User: The target is a carboxymuconolactone decarboxylase-like domain-containing protein from Pseudomonadota: MTQQLLSRDETYARGLALFERLHGGHSGQQLAESREDICPDFLTMTMQWAFAGVLDRPGLDLATRELVVIACCVTQGYLLPQLRAHIEAALVAGASREQIIEAVLQTMFYAGGAAVNNALGVAAEVFAASQSSESMSEK
The starting binder is a nanobody: EVQLVESGGGLVQPGRSLTLSCAASGSGFSKYVMGWYRQAPGKQRELVAAISRRIPHYADSVKGRFTISRDNAKNSIYLQMNSLRPEDTALYYCARIEDRQVGLDYWGQGTQVTVSS

Co-folded model of the target and the binder:
């Protein structure tokens, strides 16, 4: 059974829980929260539609879903902040660095080499930040 | 493993106030979405309020009357309930709210709030 009727408020809370797990403490948190002062409803819609409504669905594992989102961001070309946030989220969801690179490469025929090159640069920055955190936590 | 313990329930007259508390055990409290649910007799459990690291959310029926807050140093959340009505009568549960991928919410035992003349 993949479907349960949830209230609007419970749908929001479920989306928020997934959002906090994937983006809490990372660049996606500020990105999503930065519009609260002019449009608090946008955050609510994002939690309900994007996270609870699609990303939290059971039919595809979370790491695979994040790789699809990465590919969409690369193909659009102008979504670099969102690309960074979702590369971070993909790592949290258990995708390997290699899987993320392959997802970016898969878009080349559709997005073009310049978009792929830019996306690899964003991935490199995220991977470098992740490695620094790992080195500091080894003690 | 997390344990959640609610307190502060009671019998009150309409229009009065109560504050519920929930203490959580375990590590990482500040990272989790916490919430208050309630269940009146014969009804489904419903979300009353939720709070992320800093942003609260309220059900329409309690907006303006209830305030959720958290104190990460004490691993606790609170529900300030003002202007209580008889329809607020329910067993109130503290919960750590999880997404479907995790699959399991953590719940307290509940504290009874009864609003009647």
């Amino acid at each position: 059974m993949t479907q349960q009727l949830l209230s609007r408020d419970e749908t929001y809370a479920r989306g928020l829980a997934l959002f906090e797990r994937l983006h809490g403490g990372h660049s996606g948190q500020q990105l999503a929260e930065s519009r609260e002062d002019i449009c608090p409803d946008f955050l609510t819609m994002t939690m309900q539609w994007a996270f609870a409504g699609v990303l939290d669905r059971p039919g595809l594992d979370l790491a695979t879903r994040e790789l699809v989102v990465i590919a969409c961001c690369v193909t659009q070309g102008y979504l670099l902040p969102q690309l960074r946030a979702h590369i971070e989220a993909a790592l949290v969801a258990g995708a390997s660095r290699e899987q993320i690179i392959e997802a970016v490469l898969q878009t080349m025929f559709y997005a073009g080499g310049a978009a792929v090159n830019n996306a690899l640069g964003v991935a490199a920055e995220v991977f470098a930040a992740s490695q620094s955190s790992e080195s500091m936590s080894e003690k | 493993e997390v344990q959640l313990v609610e307190s502060g329930g009671g019998l009150v007259q309409p229009g009065r106030s109560l504050t519920l508390s929930c203490a959580a055990s375990g590590s990482g409290f500040s990272k989790y979405v916490m919430g208050w649910y309630r269940q009146a007799p014969g009804k489904q459990r419903e979300l009353v309020a939720a709070i992320s690291r800093r942003i609260p959310h309220y059900a329409d029926s309690v907006k303006g009357r209830f305030t959720i807050s958290r104190d990460n140093a004490k691993n606790s959340i609170y529900l300030q309930m003002n202007s209580l009505r008889p329809e607020d009568t329910a067993l109130y549960y503290c919960a750590r709210i999880e997404d479907r991928q995790v699959g399991l919410d953590y719940w307290g035992q509940g504290t009874q709030v009864t609003v009647s003349s």
Where do they meet?

Expert: Numbering each chain sequentially, the nanobody covers the target helix spanning D9 to R21, with CDR2 near target E20 and E33 and CDR3 reaching target D56 to L62. All structures and outcomes here come from computation, not experiment.

User: The first step is R53Y with A59I, in CDR2. R53 forms a salt bridge with target E20, and A59 grazes target D9. What happens?

Expert: The pair is predicted to be neutral, so the parent, the best design so far, stays. Y53 hydrogen-bonds to target E20 and I59 rests on target D9, perhaps offsetting lost salt bridges to target E20 and E33.

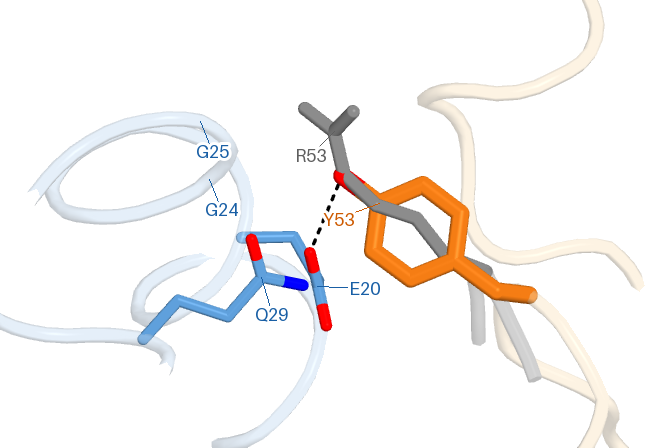
R53Y near target E20 and Q29, with the old side chain gray, the new one orange and target residues blue. The close-ups each come from a single predicted structure, whose polar contacts are dashed; the text goes by what most predictions agree on, which may be fewer bonds.

User: What about D99E with R100N, in CDR3? D99 pairs with target R21 but lies near the like-charged target D56, which R100 touches.

Expert: This is predicted to be deleterious. No reliable pose emerges, so contacts cannot explain why.

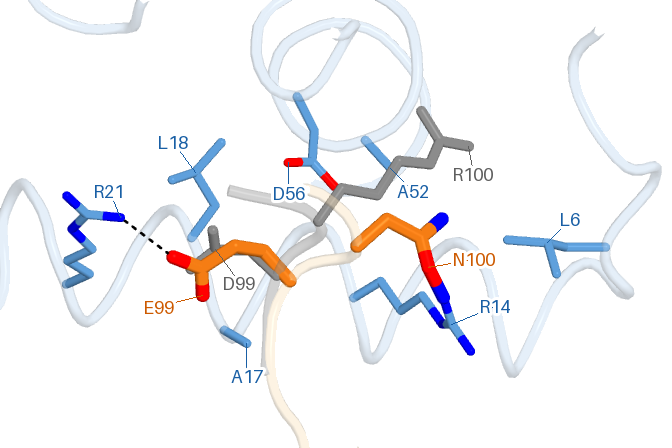
D99E and R100N near target L18, R21 and D56.

User: And E98Q with R100Y? The old residues make backbone hydrogen bonds to target R14 and D56, respectively.

Expert: The predicted effect is neutral. Both bonds survive, probably because they need no particular side chain, and Y100 lies against target L6 and R14.

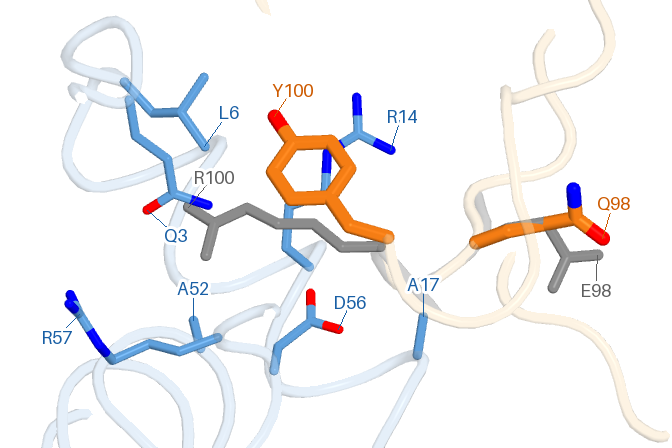
R100Y and E98Q near target L6, R14 and D56.

User: Next is I97M with R100D. I97 touches target A13, and R100 target D56.

Expert: These mutations are predicted to destabilize the complex greatly. The pose is uncertain, so repulsion between binder D100 and target D56 is only a guess.

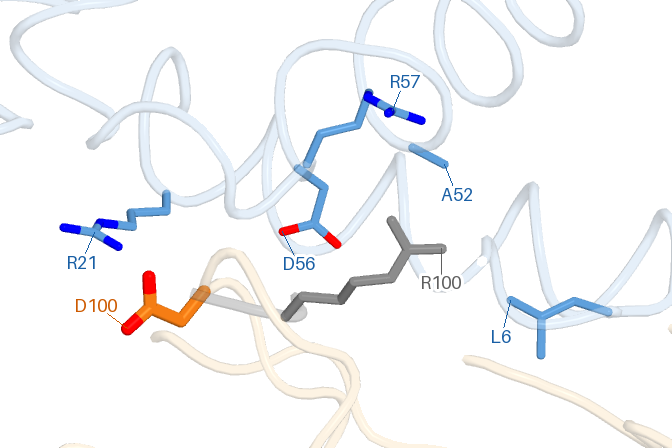
R100D near target R21, D56 and R57.

User: How about S52G with D99S? S52, in CDR2, contacts target L16 and E20, while D99 sits by target L18, R21 and D56.

Expert: The pair is predicted to stabilize the complex and is carried forward. S99 gives up the salt bridge but hydrogen-bonds to target D56, plausibly relieving repulsion. G52 makes little contact, yet may let binder R53 form its new backbone bond to target E20. Either mutation could be responsible.

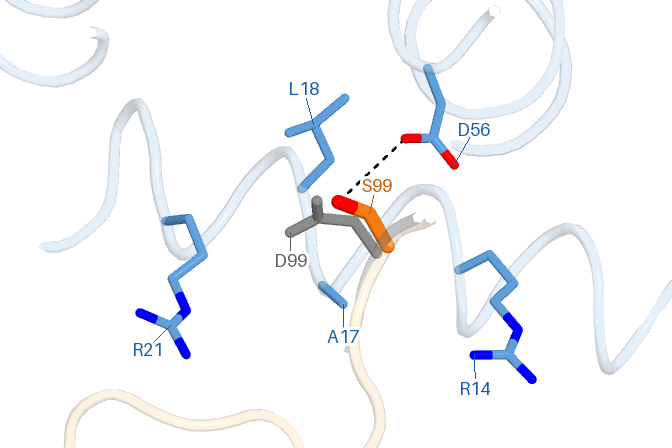
D99S near target L18, R21 and D56.

User: On this parent, what do Y32E and R53K do? Y32, in CDR1, skims target R21, and R53 pairs with target E20.

Expert: They are predicted to be deleterious. E32 remains peripheral, while K53 loses the salt bridge and contact with target G24. Lysine may be a poor substitute for arginine's broad guanidinium group.

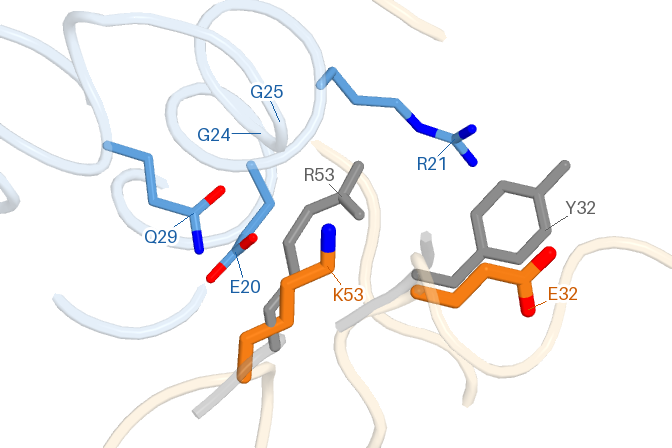
R53K and Y32E near target E20, R21 and G24.

User: And I97R with V102D? These CDR3 residues touch target A13 and R21, respectively.

Expert: Destabilization is predicted, despite new salt bridges to target E10 and R21. R97 approaches the positive target R14, and binder S99 and Q101 each lose a hydrogen bond, which may outweigh the gains.

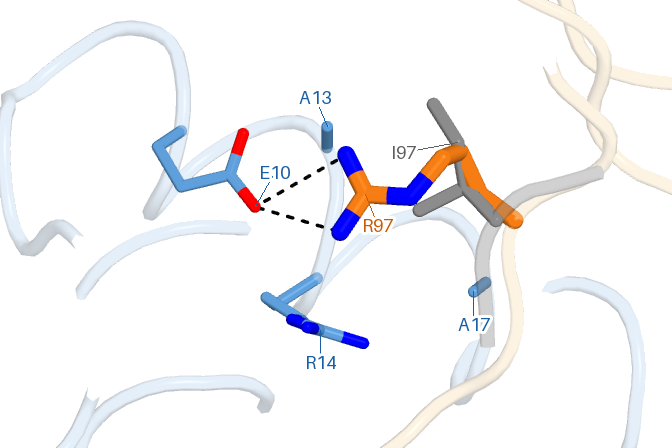
I97R near target E10, A13 and R14.

User: What of G52A with Q101Y? G52 brushes target L16 and E20. Q101 touches target D56 and L62 and hydrogen-bonds to the target backbone at R57 and L60.

Expert: The step is predicted to be deleterious. Y101 adds a bond to target L55 and A52 packs more closely, but the bonds from binder R53's backbone to target E20 and from binder S99 to target D56 disappear. Added bulk may displace the loops.

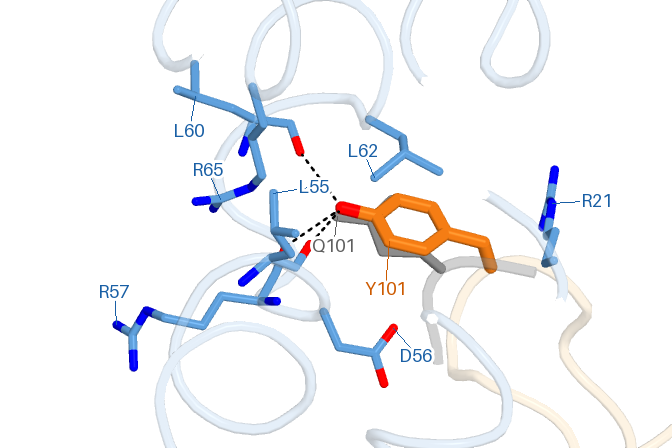
Q101Y near target L55, R57 and L60.

User: How do E98Q and R100Y fare on the current parent? E98 now also pairs with target R21, and R100 still bonds to target D56.

Expert: Again they are predicted to be neutral. The backbone bonds persist and Y100 meets target P58, so the lost salt bridge seems dispensable.

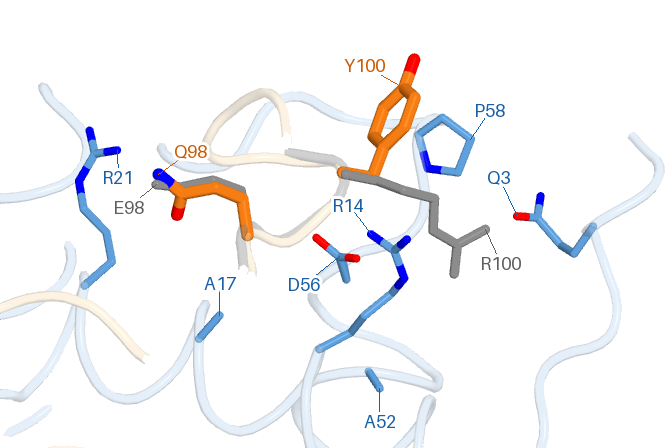
R100Y and E98Q near target R14, D56 and P58.

User: Next, I55F with Q101V? I55, in CDR2, touches target E33 and E36, while Q101 bonds to the target loop at R57 and L60.

Expert: Predicted stability is about unchanged. V101 cannot make those side-chain bonds but keeps its packing, and F55 adds target L43, possibly compensating.

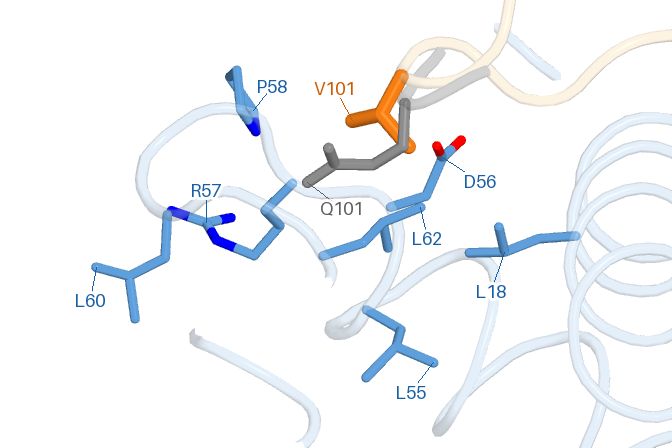
Q101V near target D56, L60 and L62.

User: And R96Y with S99V? R96 has no lasting target contact, and S99 contacts target L18 and D56.

Expert: This is predicted to destabilize the complex. V99 rests on target A17 and L18, but it and binder Q101 lose their hold on target D56. That may be the cost, though Y96, still without steady contact, could alter the loop's shape.

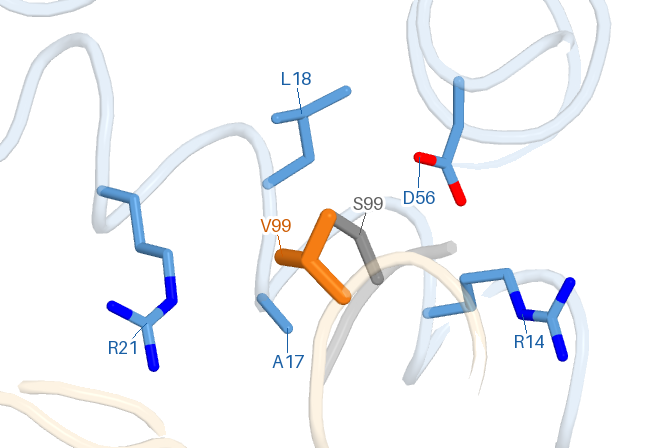
S99V near target A17, L18 and D56.

User: What about G52S with R100F? G52 scarcely reaches target L16 and E20, and R100's backbone bonds to target D56.

Expert: The combination is predicted to be deleterious. Both new residues add packing, yet binder R53 and S99 lose the same bonds as in the G52A step. Since tyrosine is tolerated at binder position 100, losing glycine is the likelier cause.

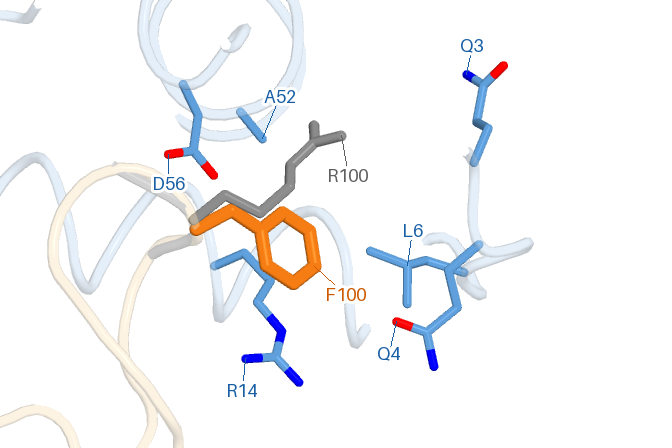
R100F near target L6, R14 and D56.

User: And K31L with S99Y? K31, in CDR1, grazes target E20, while S99 hydrogen-bonds to target D56.

Expert: These are predicted to be neutral. L31 has no steady contact, and Y99 spreads over target A17, L18, R21 and D56, perhaps replacing the bond with packing.

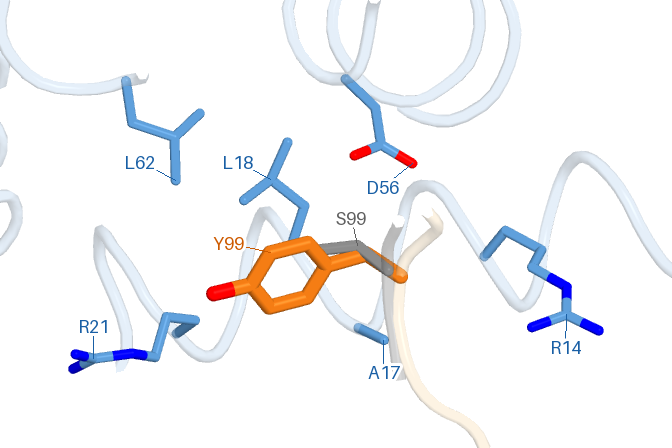
S99Y near target A17, L18, R21 and D56.

User: How about P56T with Q101R? P56, in CDR2, has no persistent contact, and Q101 holds target D56, R57, L60 and L62.

Expert: They are predicted to stabilize the complex greatly, giving a new parent. R101 bonds to the target backbone at L55, R57 and L60, despite the nearby positive target R65. T56 only brushes target Y12, but neighboring CDR2 residues gain packing. Arginine probably suits the backbone carbonyls, though tyrosine reaches the same residues and neither mutation is tested alone.

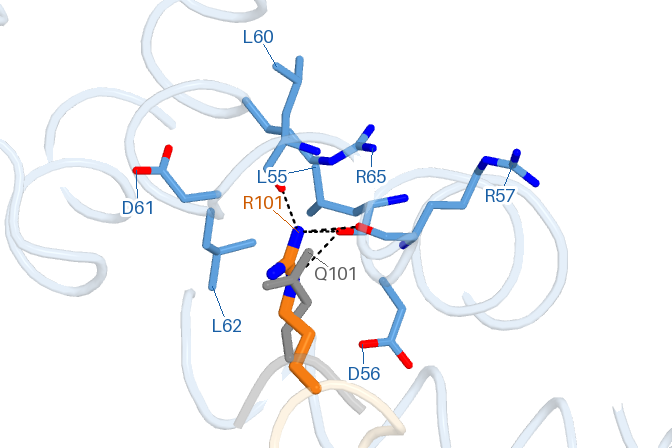
Q101R near target L55, R57, L60 and R65.

User: From there, R54F with I55Y? R54 pairs with target E33, and I55 nestles among target Y12, L16, F19, E33 and L43.

Expert: The predicted effect is deleterious. F54 shifts to target E20 and Y55 hydrogen-bonds to target E33, but CDR2's salt bridges to both acids vanish, a likely reason.

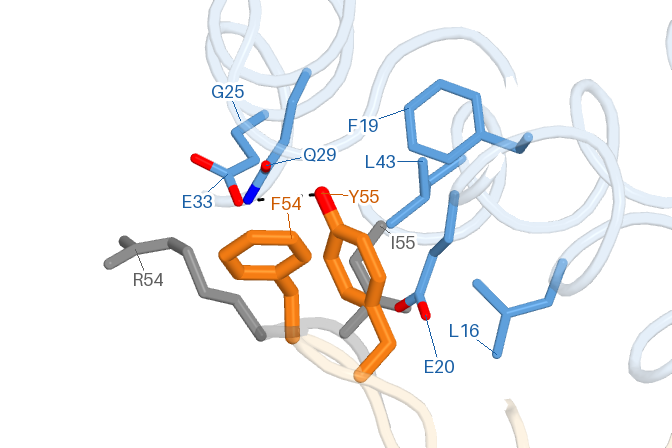
I55Y and R54F near target F19, E20 and E33.

User: And R53K with I97F? R53 contacts target E20, G24 and Q29, and I97 target A13 and R14.

Expert: Strong destabilization is predicted. K53 keeps only its backbone bond, F97 touches only target A13, and CDR3 loses bonds to target Q4, R14 and L55. Both loops may fit less well, despite some gains elsewhere.

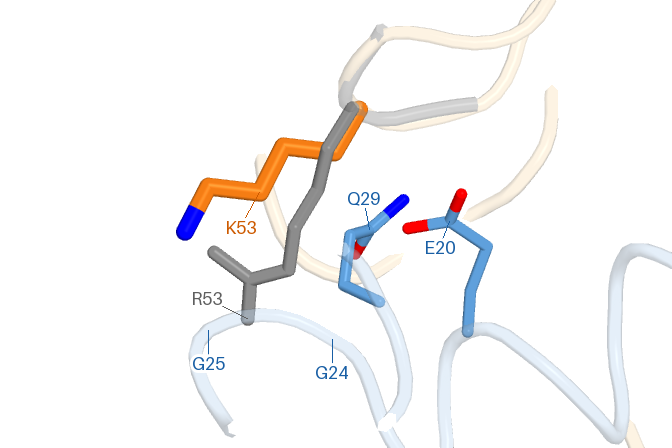
R53K near target E20, G24 and Q29.

User: What about V33I with R101K? V33, in CDR1, sits on target L16, A17 and E20, while R101 bonds to target L55, R57 and L60.

Expert: This is predicted to be highly deleterious. I33 keeps the same partners, and K101 loses the bond to target L55. Lysine's narrower bonding reach or crowding by isoleucine may contribute, but the contacts hardly explain so large an effect.

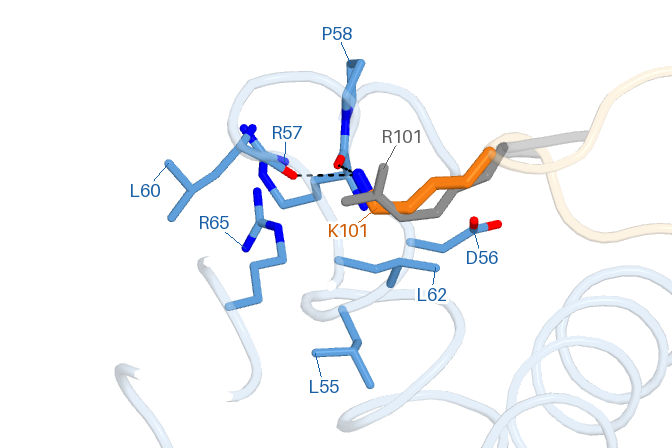
R101K near target L55, R57 and L60.

User: Which design is best overall?

Expert: The one carrying S52G, P56T, D99S and Q101R, predicted to form a far more stable complex than the start: EVQLVESGGGLVQPGRSLTLSCAASGSGFSKYVMGWYRQAPGKQRELVAAIGRRITHYADSVKGRFTISRDNAKNSIYLQMNSLRPEDTALYYCARIESRRVGLDYWGQGTQVTVSS

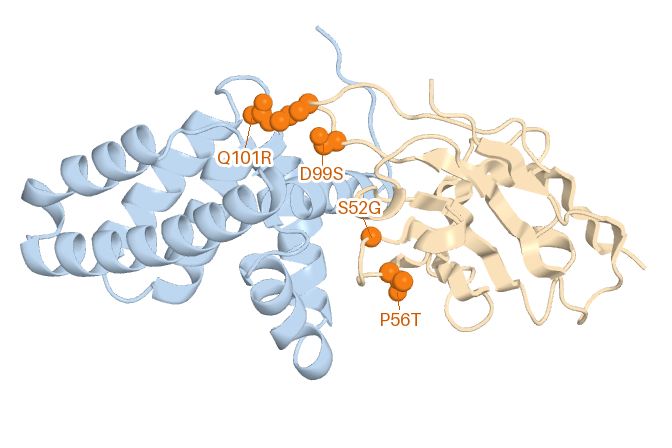
The final complex, with the target pale blue, the binder pale orange and mutated side chains as orange spheres.

User: What does this target want from a binder?

Expert: The predictions favor binder R53 and R54 against target E20 and E33, and binder R101 donating hydrogen bonds to the target backbone from L55 to L60. Aliphatic binder residues V33, I55 and I97 cover the helical surface. Glycine at binder position 52, threonine at 56 and an uncharged, hydroxyl-bearing residue at 99 also appear suitable, while 98 and 100 bond through their backbones and tolerate some change.

Because mutations come in pairs, these individual preferences are inferences. The predictions argue against lysine at binder positions 53 or 101, a side chain at 52, longer or bulkier residues at 97, an acid at 100, and aromatics at 54 and 55 together.